Biochemist: The target is a Meyerozyma protein containing a domain of the large ribosomal subunit protein eL14.

Its sequence is: MSSYSTVKTANWRFVEVGRVVLINATKELATIVEIIDQSRVLIDGPNVQRQAIALAKTVLTPIVLSNLPRGARTGTVTKKWAAADIDAKWAATSWAKKIAAKNRRAALTDFERFQVLVLKKQRRYAVKKAVAKA

The starting design, an 87-residue minibinder, is: DEELVRIIKQMSLSELVRAVAVVVQVRTLEAVRVIDLLMNVLEEKFDELFENGEISSEMLRRVMRLRYRVTEVVREVEAEAEEEESQ

This is the structural model for those sequences.
């Protein structure tokens, strides 16, 4: 019977306590522990220090910590995070995989820049050496 | 309903944001059902564009503000419907 659905059953993502968000600038995960107002939320997580952040600086993930109390302290957040295995759920997503691929590609580009710099130094040194002999 | 979903899937992210902003003002359970359809497609298109780095800071701000507003309205409409049923 489940094979007859032609419409995705995934619900859209509510801005709610317990929603796991991705901080766009750092690509780190945290959860919403309290909604401050229409533009800001309080986030916390095992890898992110408890802080207020603008919603526009975050991206909602489909992952939610169930039964997280409003204003939950860091200890509670960390415990529920580990129990729900959020890191594993995130690593399995196509988002995490694509972010990792972009980071790997960027690191290769930086390595290529370093290689060019080293070759330029080697050539300049060779020129200096030849000039000194003259 | 299939035809409606097909039409919605052809809309751009900007068109979806505008459509949701209009429908959210109706504040009925039927409007909530339309919002669910629009938002499901909006999330898919947002994810695709975000993964490709094609979401501007302005569009991110518009989408996040929309998500906050839609969350609030949908919950209010559903709560009002539950209250009426229990009376």
């Amino acid at each position: 019977m489940s094979s007859y659905s032609t419409v995705k059953t995934a619900n859209w993502r509510f801005v709610e306590v317990g929603r796991v968000v991705l901080i766009n600038a750092t690509k780190e995960l945290a959860t919403i522990v309290e909604i401050i107002d229409q533009s800001r939320v309080l986030i916390d997580g095992p890898n992110v220090q408890r802080q207020a952040i603008a919603l526009a600086k975050t991206v909602l993930t489909p992952i939610v910590l169930s039964n997280l109390p409003r204003g939950a302290r860091t200890g509670t957040v960390t415990k529920k995070w580990a129990a729900a295995d959020i890191d594993a759920k995130w690593a399995a997503t196509s988002w995490a995989k694509k972010i990792a691929a972009k980071n790997r590609r960027a690191a290769l580009t930086d390595f290529e820049r370093f290689q060019v710099l080293v070759l330029k130094k080697q050539r300049r040194y060779a020129v200096k050496k030849a000039v000194a002999k003259a | 309903d299939e035809e409606l979903v097909r039409i919605i899937k052809q809309m751009s992210l900007s068109e979806l944001v505008r459509a949701v902003a209009v429908v959210v003002q109706v504040r009925t359970l039927e409007a909530v059902r339309v919002i669910d359809l629009l938002m499901n497609v909006l999330e898919e298109k947002f994810d695709e564009l975000f993964e490709n780095g094609e979401i501007s800071s302005e569009m991110l701000r518009r989408v996040m503000r929309l998500r906050y507003r839609v969350t609030e309205v949908v919950r209010e409409v559903e709560a009002e419907a539950e209250e009426e049923e229990s009376q």

Where does it sit?

Structural biologist: Binder helices 3 and 4 cover the target's loop from W12 to E16, a largely hydrophobic patch at L55, A56, V59 and L60, and a helix bearing W95, K98 and K102. All structures and outcomes here come from computation, not laboratory measurement.

Biochemist: With that design as the baseline, what do M39L, F46M and N52K do in helix 3?

Structural biologist: Predicted binding is much weaker. Originally M39 rests against target W12 and F46 against target V59, while N52 has no stable partner. The variant cannot be placed reliably, and no single edit can be blamed.

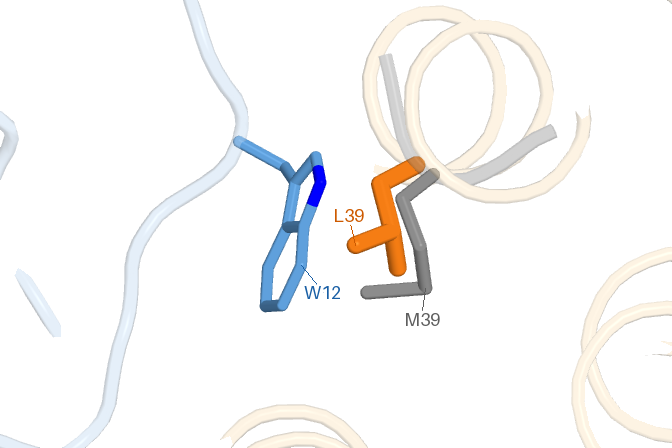
M39L beside target W12, overlaid on the baseline pose, with the old side chain gray, the new one orange and target residues blue. Throughout, dashed lines are the polar contacts of just the one model drawn; a bond that most other predictions lack is treated as absent in the text.

Biochemist: What about E51M with M64A?

Structural biologist: The modelled interaction gets stronger, making this the baseline. Position 51 trades a salt bridge to target K98 and packing on W95 and K98 for packing on I99, keeping its backbone hydrogen bond to K102. In helix 4, A64 still meets target L55 and A56 but no longer reaches target L60. Either edit could supply the gain.

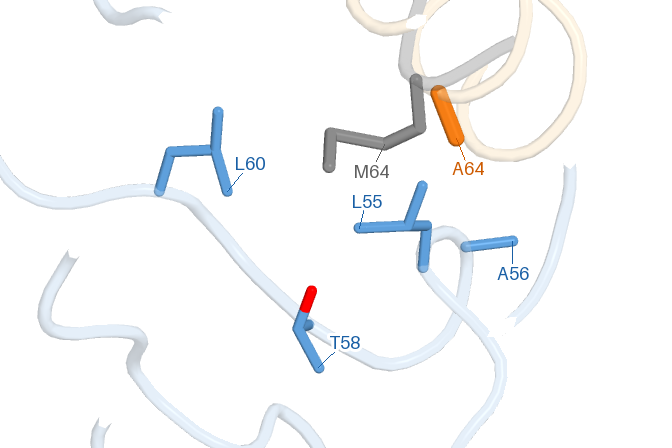
M64A with target L55, A56, T58 and L60.

Biochemist: And R67A, in helix 4?

Structural biologist: Predicted affinity decreases sharply. Arginine lies against target L60, whereas alanine only grazes that residue and target V15. The long side chain probably fills space that a methyl group cannot.

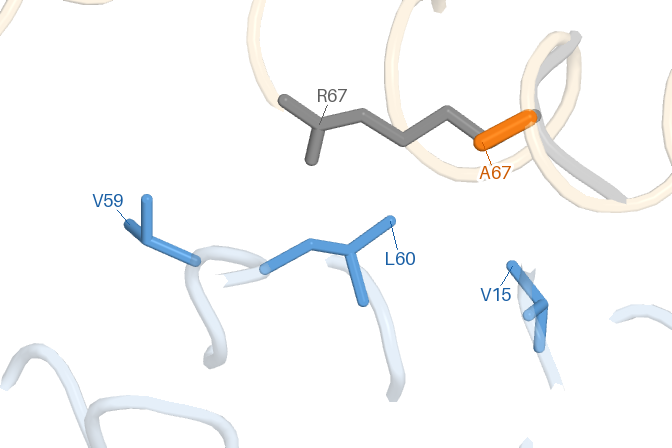
R67A with target V15, V59 and L60.

Biochemist: How does R67H fare?

Structural biologist: It is predicted to bind far worse, with no dependable placement. Histidine is bulkier than alanine but lacks arginine's flexible reach toward target L60 and is usually neutral, so length or charge may matter.

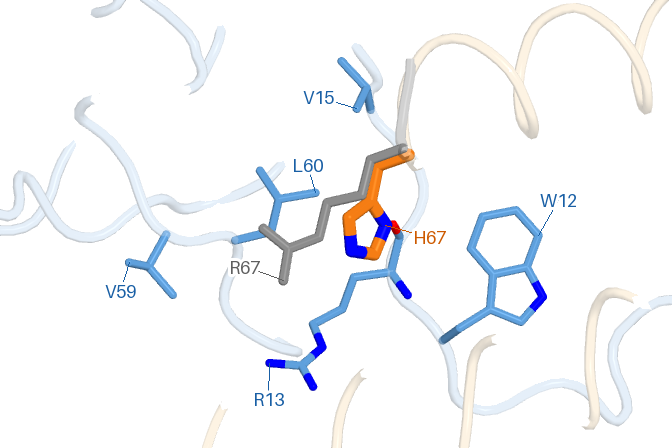
R67H overlaid on the baseline pose, near target W12, R13, V15, V59 and L60.

Biochemist: What happens with D47K in helix 3?

Structural biologist: Predicted binding is greatly reduced. D47 forms a salt bridge with target R13 and a hydrogen bond with target W95. The variant's arrangement is uncertain, but lysine would plausibly repel that arginine.

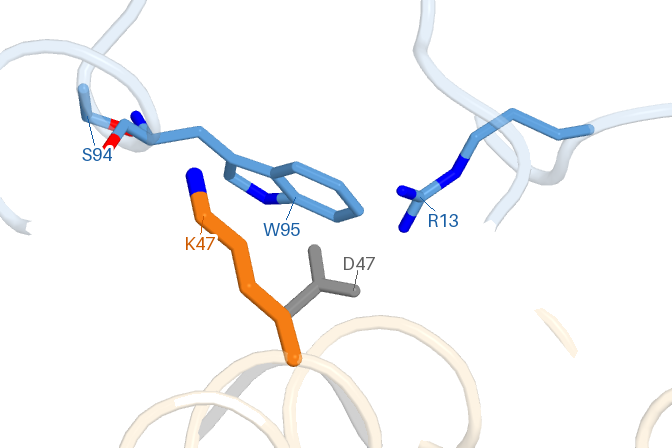
D47K overlaid on the baseline pose, near target R13, S94 and W95.

Biochemist: And L60E with R75N, both in helix 4?

Structural biologist: The modelled interaction gets much weaker. Binder L60 only brushes target N24 and A56, while R75 lies on target F14 and pairs with E16. Asparagine cannot preserve that salt bridge, which may contribute, though the new contacts are unresolved.

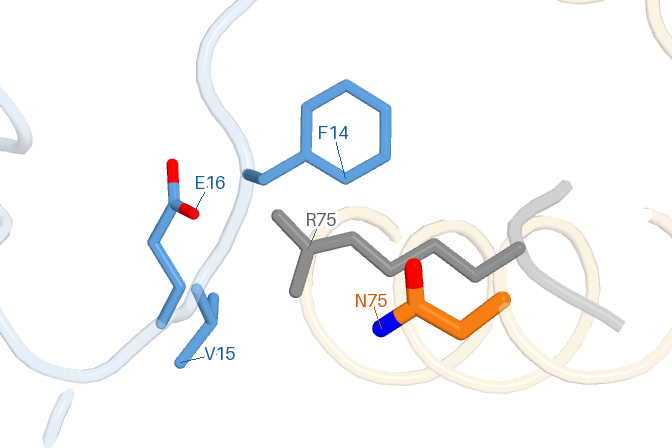
R75N with target F14, V15 and E16.

Biochemist: What do D36E, A64S and R75H do together?

Structural biologist: Predicted affinity decreases steeply, and no clear binding mode emerges. In the baseline, D36 in helix 3 hydrogen-bonds to target W12, A64 meets target L55 and A56, and R75 pairs with target E16. Disturbing any of these could explain the loss.

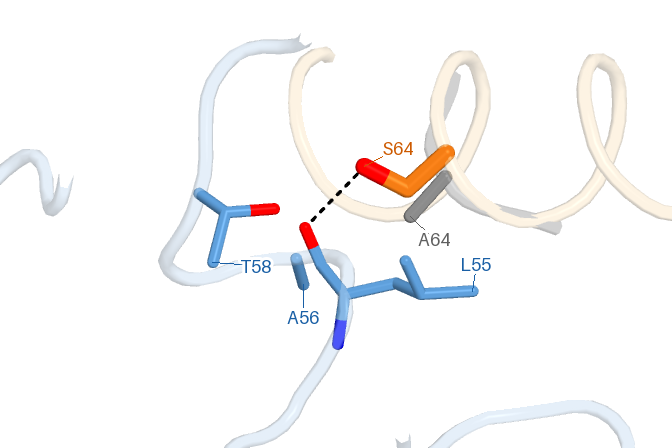
A64S with target L55, A56 and T58.

Biochemist: How about F50W in helix 3?

Structural biologist: Predicted binding is improved, and the variant becomes the baseline. Phenylalanine touches target N24 and V59. Tryptophan keeps both, adds target L22, K27 and I99, and hydrogen-bonds to N24. Its larger ring, with an NH donor, seems to suit a hydrophobic patch with a polar edge.

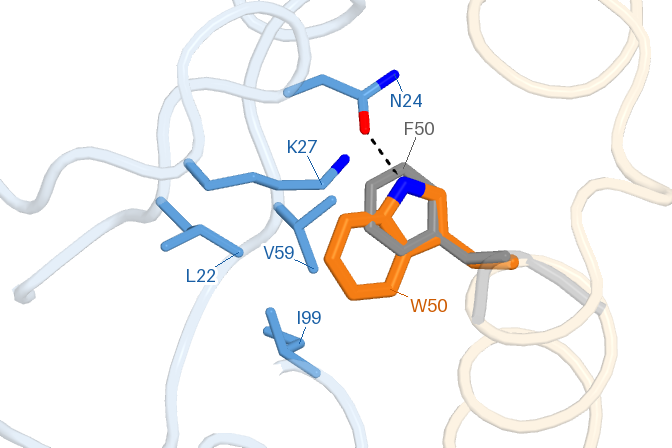
F50W with target L22, N24, K27, V59 and I99.

Biochemist: What of D36E, L60Y and R61Y?

Structural biologist: This variant is predicted to bind much worse. Binder L60 and R61 sit by target A56, where two tyrosines might crowd the interface, and glutamate might disrupt the hydrogen bond from D36 to target W12. Without a trustworthy pose, both ideas remain tentative.

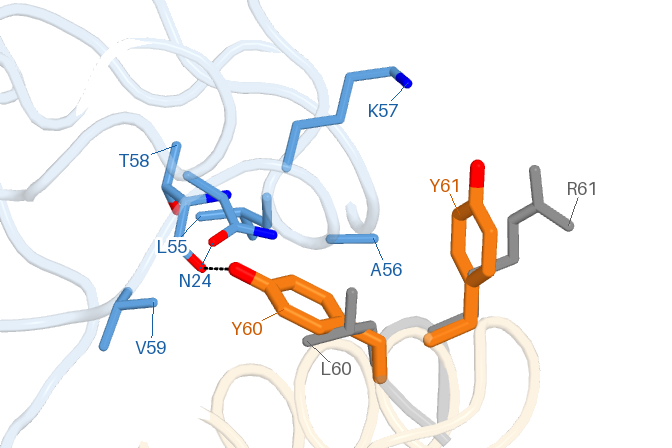
L60Y and R61Y with target N24 and the stretch from L55 to V59.

Biochemist: And F46R alone?

Structural biologist: Predicted binding is far weaker. F46 lies against target V59, and a charged group is probably a poor match for that nonpolar surface, although the new geometry is unclear.

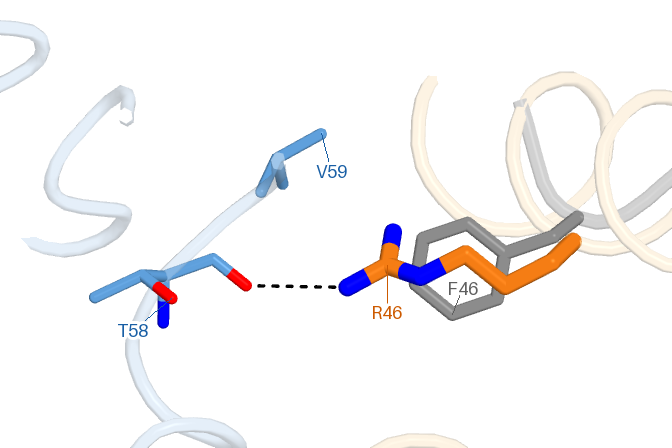
F46R with target T58 and V59.

Biochemist: What comes of E30N, R61K and A64L?

Structural biologist: Predicted binding is heavily reduced, leaving no convincing complex. E30 in helix 3 has no lasting target contact, while R61 and A64 both touch target A56. Branched leucine may fit poorly at 64, but the original methionine fits there, so size alone is an incomplete explanation.

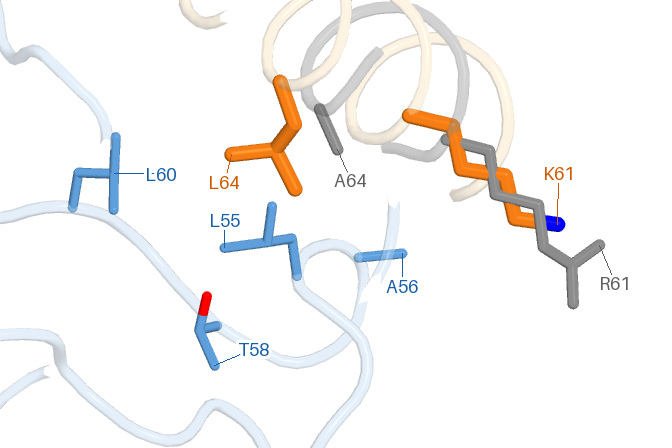
A64L and R61K with target L55, A56, T58 and L60.

Biochemist: How do L60Q, L66V and V70A, all in helix 4, turn out?

Structural biologist: Predicted affinity increases, and all three join the baseline. Q60 replaces a glancing contact with a hydrogen bond to target N24. Position 66 still has no steady target partner, and A70 touches target W12 as valine does. The new bond is a plausible cause, but no variant isolates it.

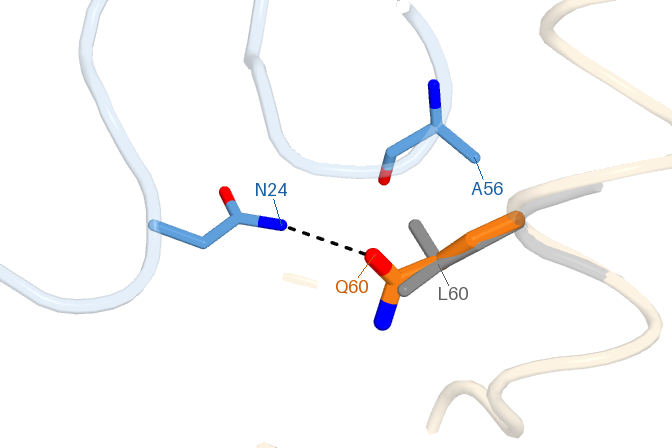
L60Q with target N24 and A56.

Biochemist: What about V32P, D47N and R67A?

Structural biologist: The modelled interaction gets far weaker. N47 retains a hydrogen bond to target R13 but loses the salt bridge, and A67 hardly reaches target L60. Position 32 makes no consistent contact either way, though proline could distort helix 3. Given its earlier effect alone, R67A may be enough.

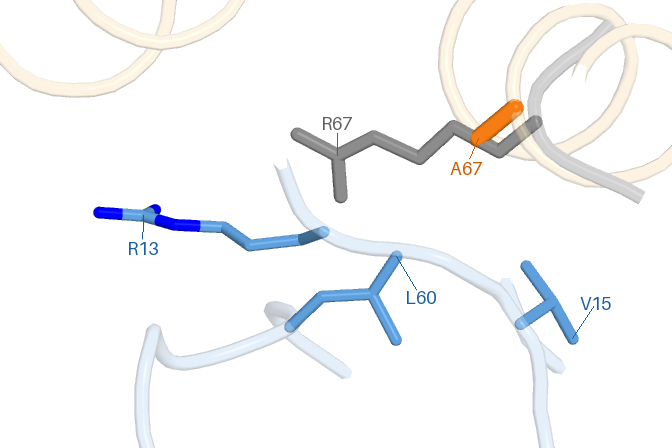
R67A with target R13, V15 and L60.

Biochemist: And M39V, D47Q and A64W?

Structural biologist: Predicted binding is much weaker, with no reliable docking. The edits shorten a side chain against target W12, remove the charge paired with target R13 and put a large ring beside target L55 and A56. Each could contribute.

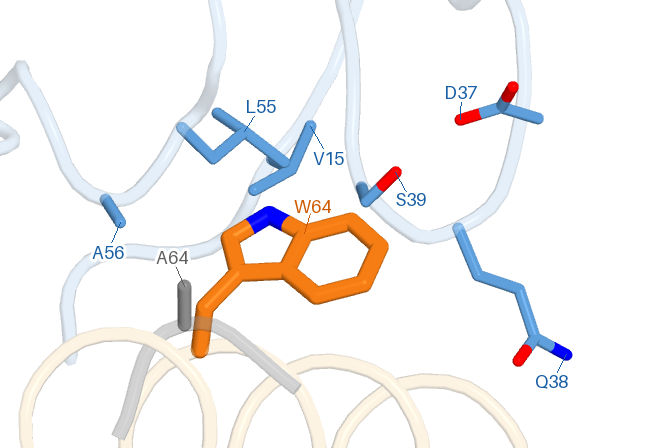
A64W with target V15, D37, Q38, S39, L55 and A56.

Biochemist: What does D36E do by itself?

Structural biologist: Predicted affinity decreases greatly. Aspartate touches target A10 and hydrogen-bonds to W12, whereas glutamate scarcely meets W12, and the binder shifts. With charge unchanged, the extra methylene apparently spoils the fit. It may also hurt the earlier variants containing this edit.

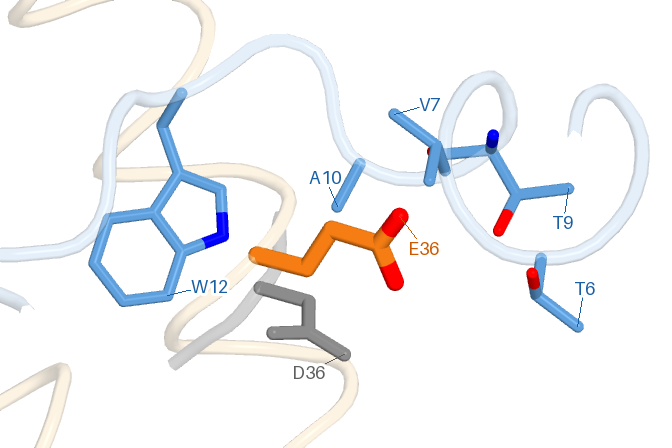
D36E with target T6, V7, T9, A10 and W12.

Biochemist: How about M51Q with V74I?

Structural biologist: The pair is predicted to bind far worse. M51 contacts target W95, K98, I99 and K102, but Q51 keeps only W95, and neighbouring binder W50 loses target K27 and I99. In helix 4, I74 keeps target F14 and adds W12. Lost packing around 51 is a likely cause, although V74I cannot be cleared.

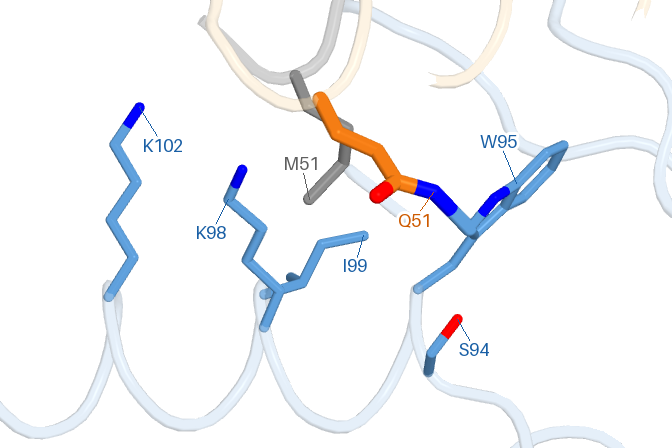
M51Q with target S94, W95, K98, I99 and K102.

Biochemist: And N40E in helix 3?

Structural biologist: Predicted binding is essentially unchanged, so the baseline keeps N40. Hydrogen bonds to the backbone of target N11 and W12 give way to simple packing on N11. The contacts don't explain why that costs so little.

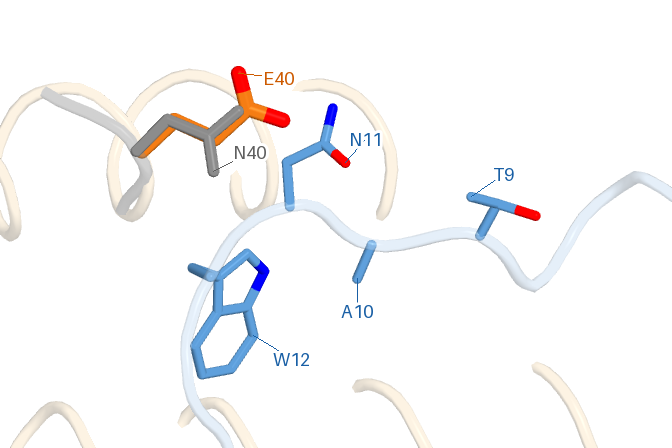
N40E with target T9, A10, N11 and W12.

Biochemist: What do D36N, W50F and M51E do?

Structural biologist: The modelled interaction gets weaker. F50 reaches only target N24 and V59, and E51 just skims target K102. N36 preserves the contacts with target A10 and W12 and adds a hydrogen bond to the backbone of T6, so the two reversions seem the likelier cause.

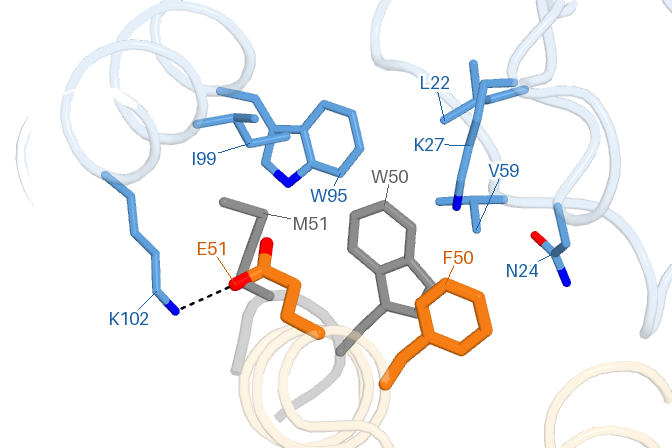
W50F and M51E with target L22, N24, K27, V59, W95, I99 and K102.

Biochemist: Which design is best overall?

Structural biologist: The one carrying F50W, E51M, L60Q, M64A, L66V and V70A. It is predicted to bind far better than the start, with a confidently modelled interface.

Its sequence is: DEELVRIIKQMSLSELVRAVAVVVQVRTLEAVRVIDLLMNVLEEKFDELWMNGEISSEMQRRVARVRYRATEVVREVEAEAEEEESQ

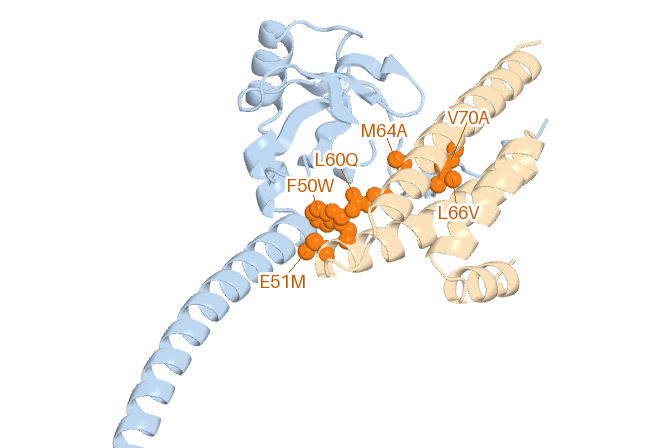
The final complex, with the target pale blue, the binder pale orange and side chains that differ from the start as orange spheres.

Biochemist: So what does this target want from a binder?

Structural biologist: The predictions favor tryptophan at binder position 50, spanning target L22, V59 and I99 while hydrogen-bonding to N24. They also favor a short hydrogen-bond acceptor at 36 for target W12, aspartate at 47 for target R13, phenylalanine at 46, and arginine at 67 against target L60. Methionine at 51, glutamine at 60 and alanine at 64 have support only in combination with other edits.

Along the target's loop, the best design keeps binder M39 on W12, E43 paired with R13, and R75 paired with E16, though none is examined alone. Position 40 tolerates glutamate. The predictions argue against glutamate at 36, positive charge at 46 or 47, and shorter residues at 67, and less directly against leucine or tryptophan at 64 and polar residues at 51.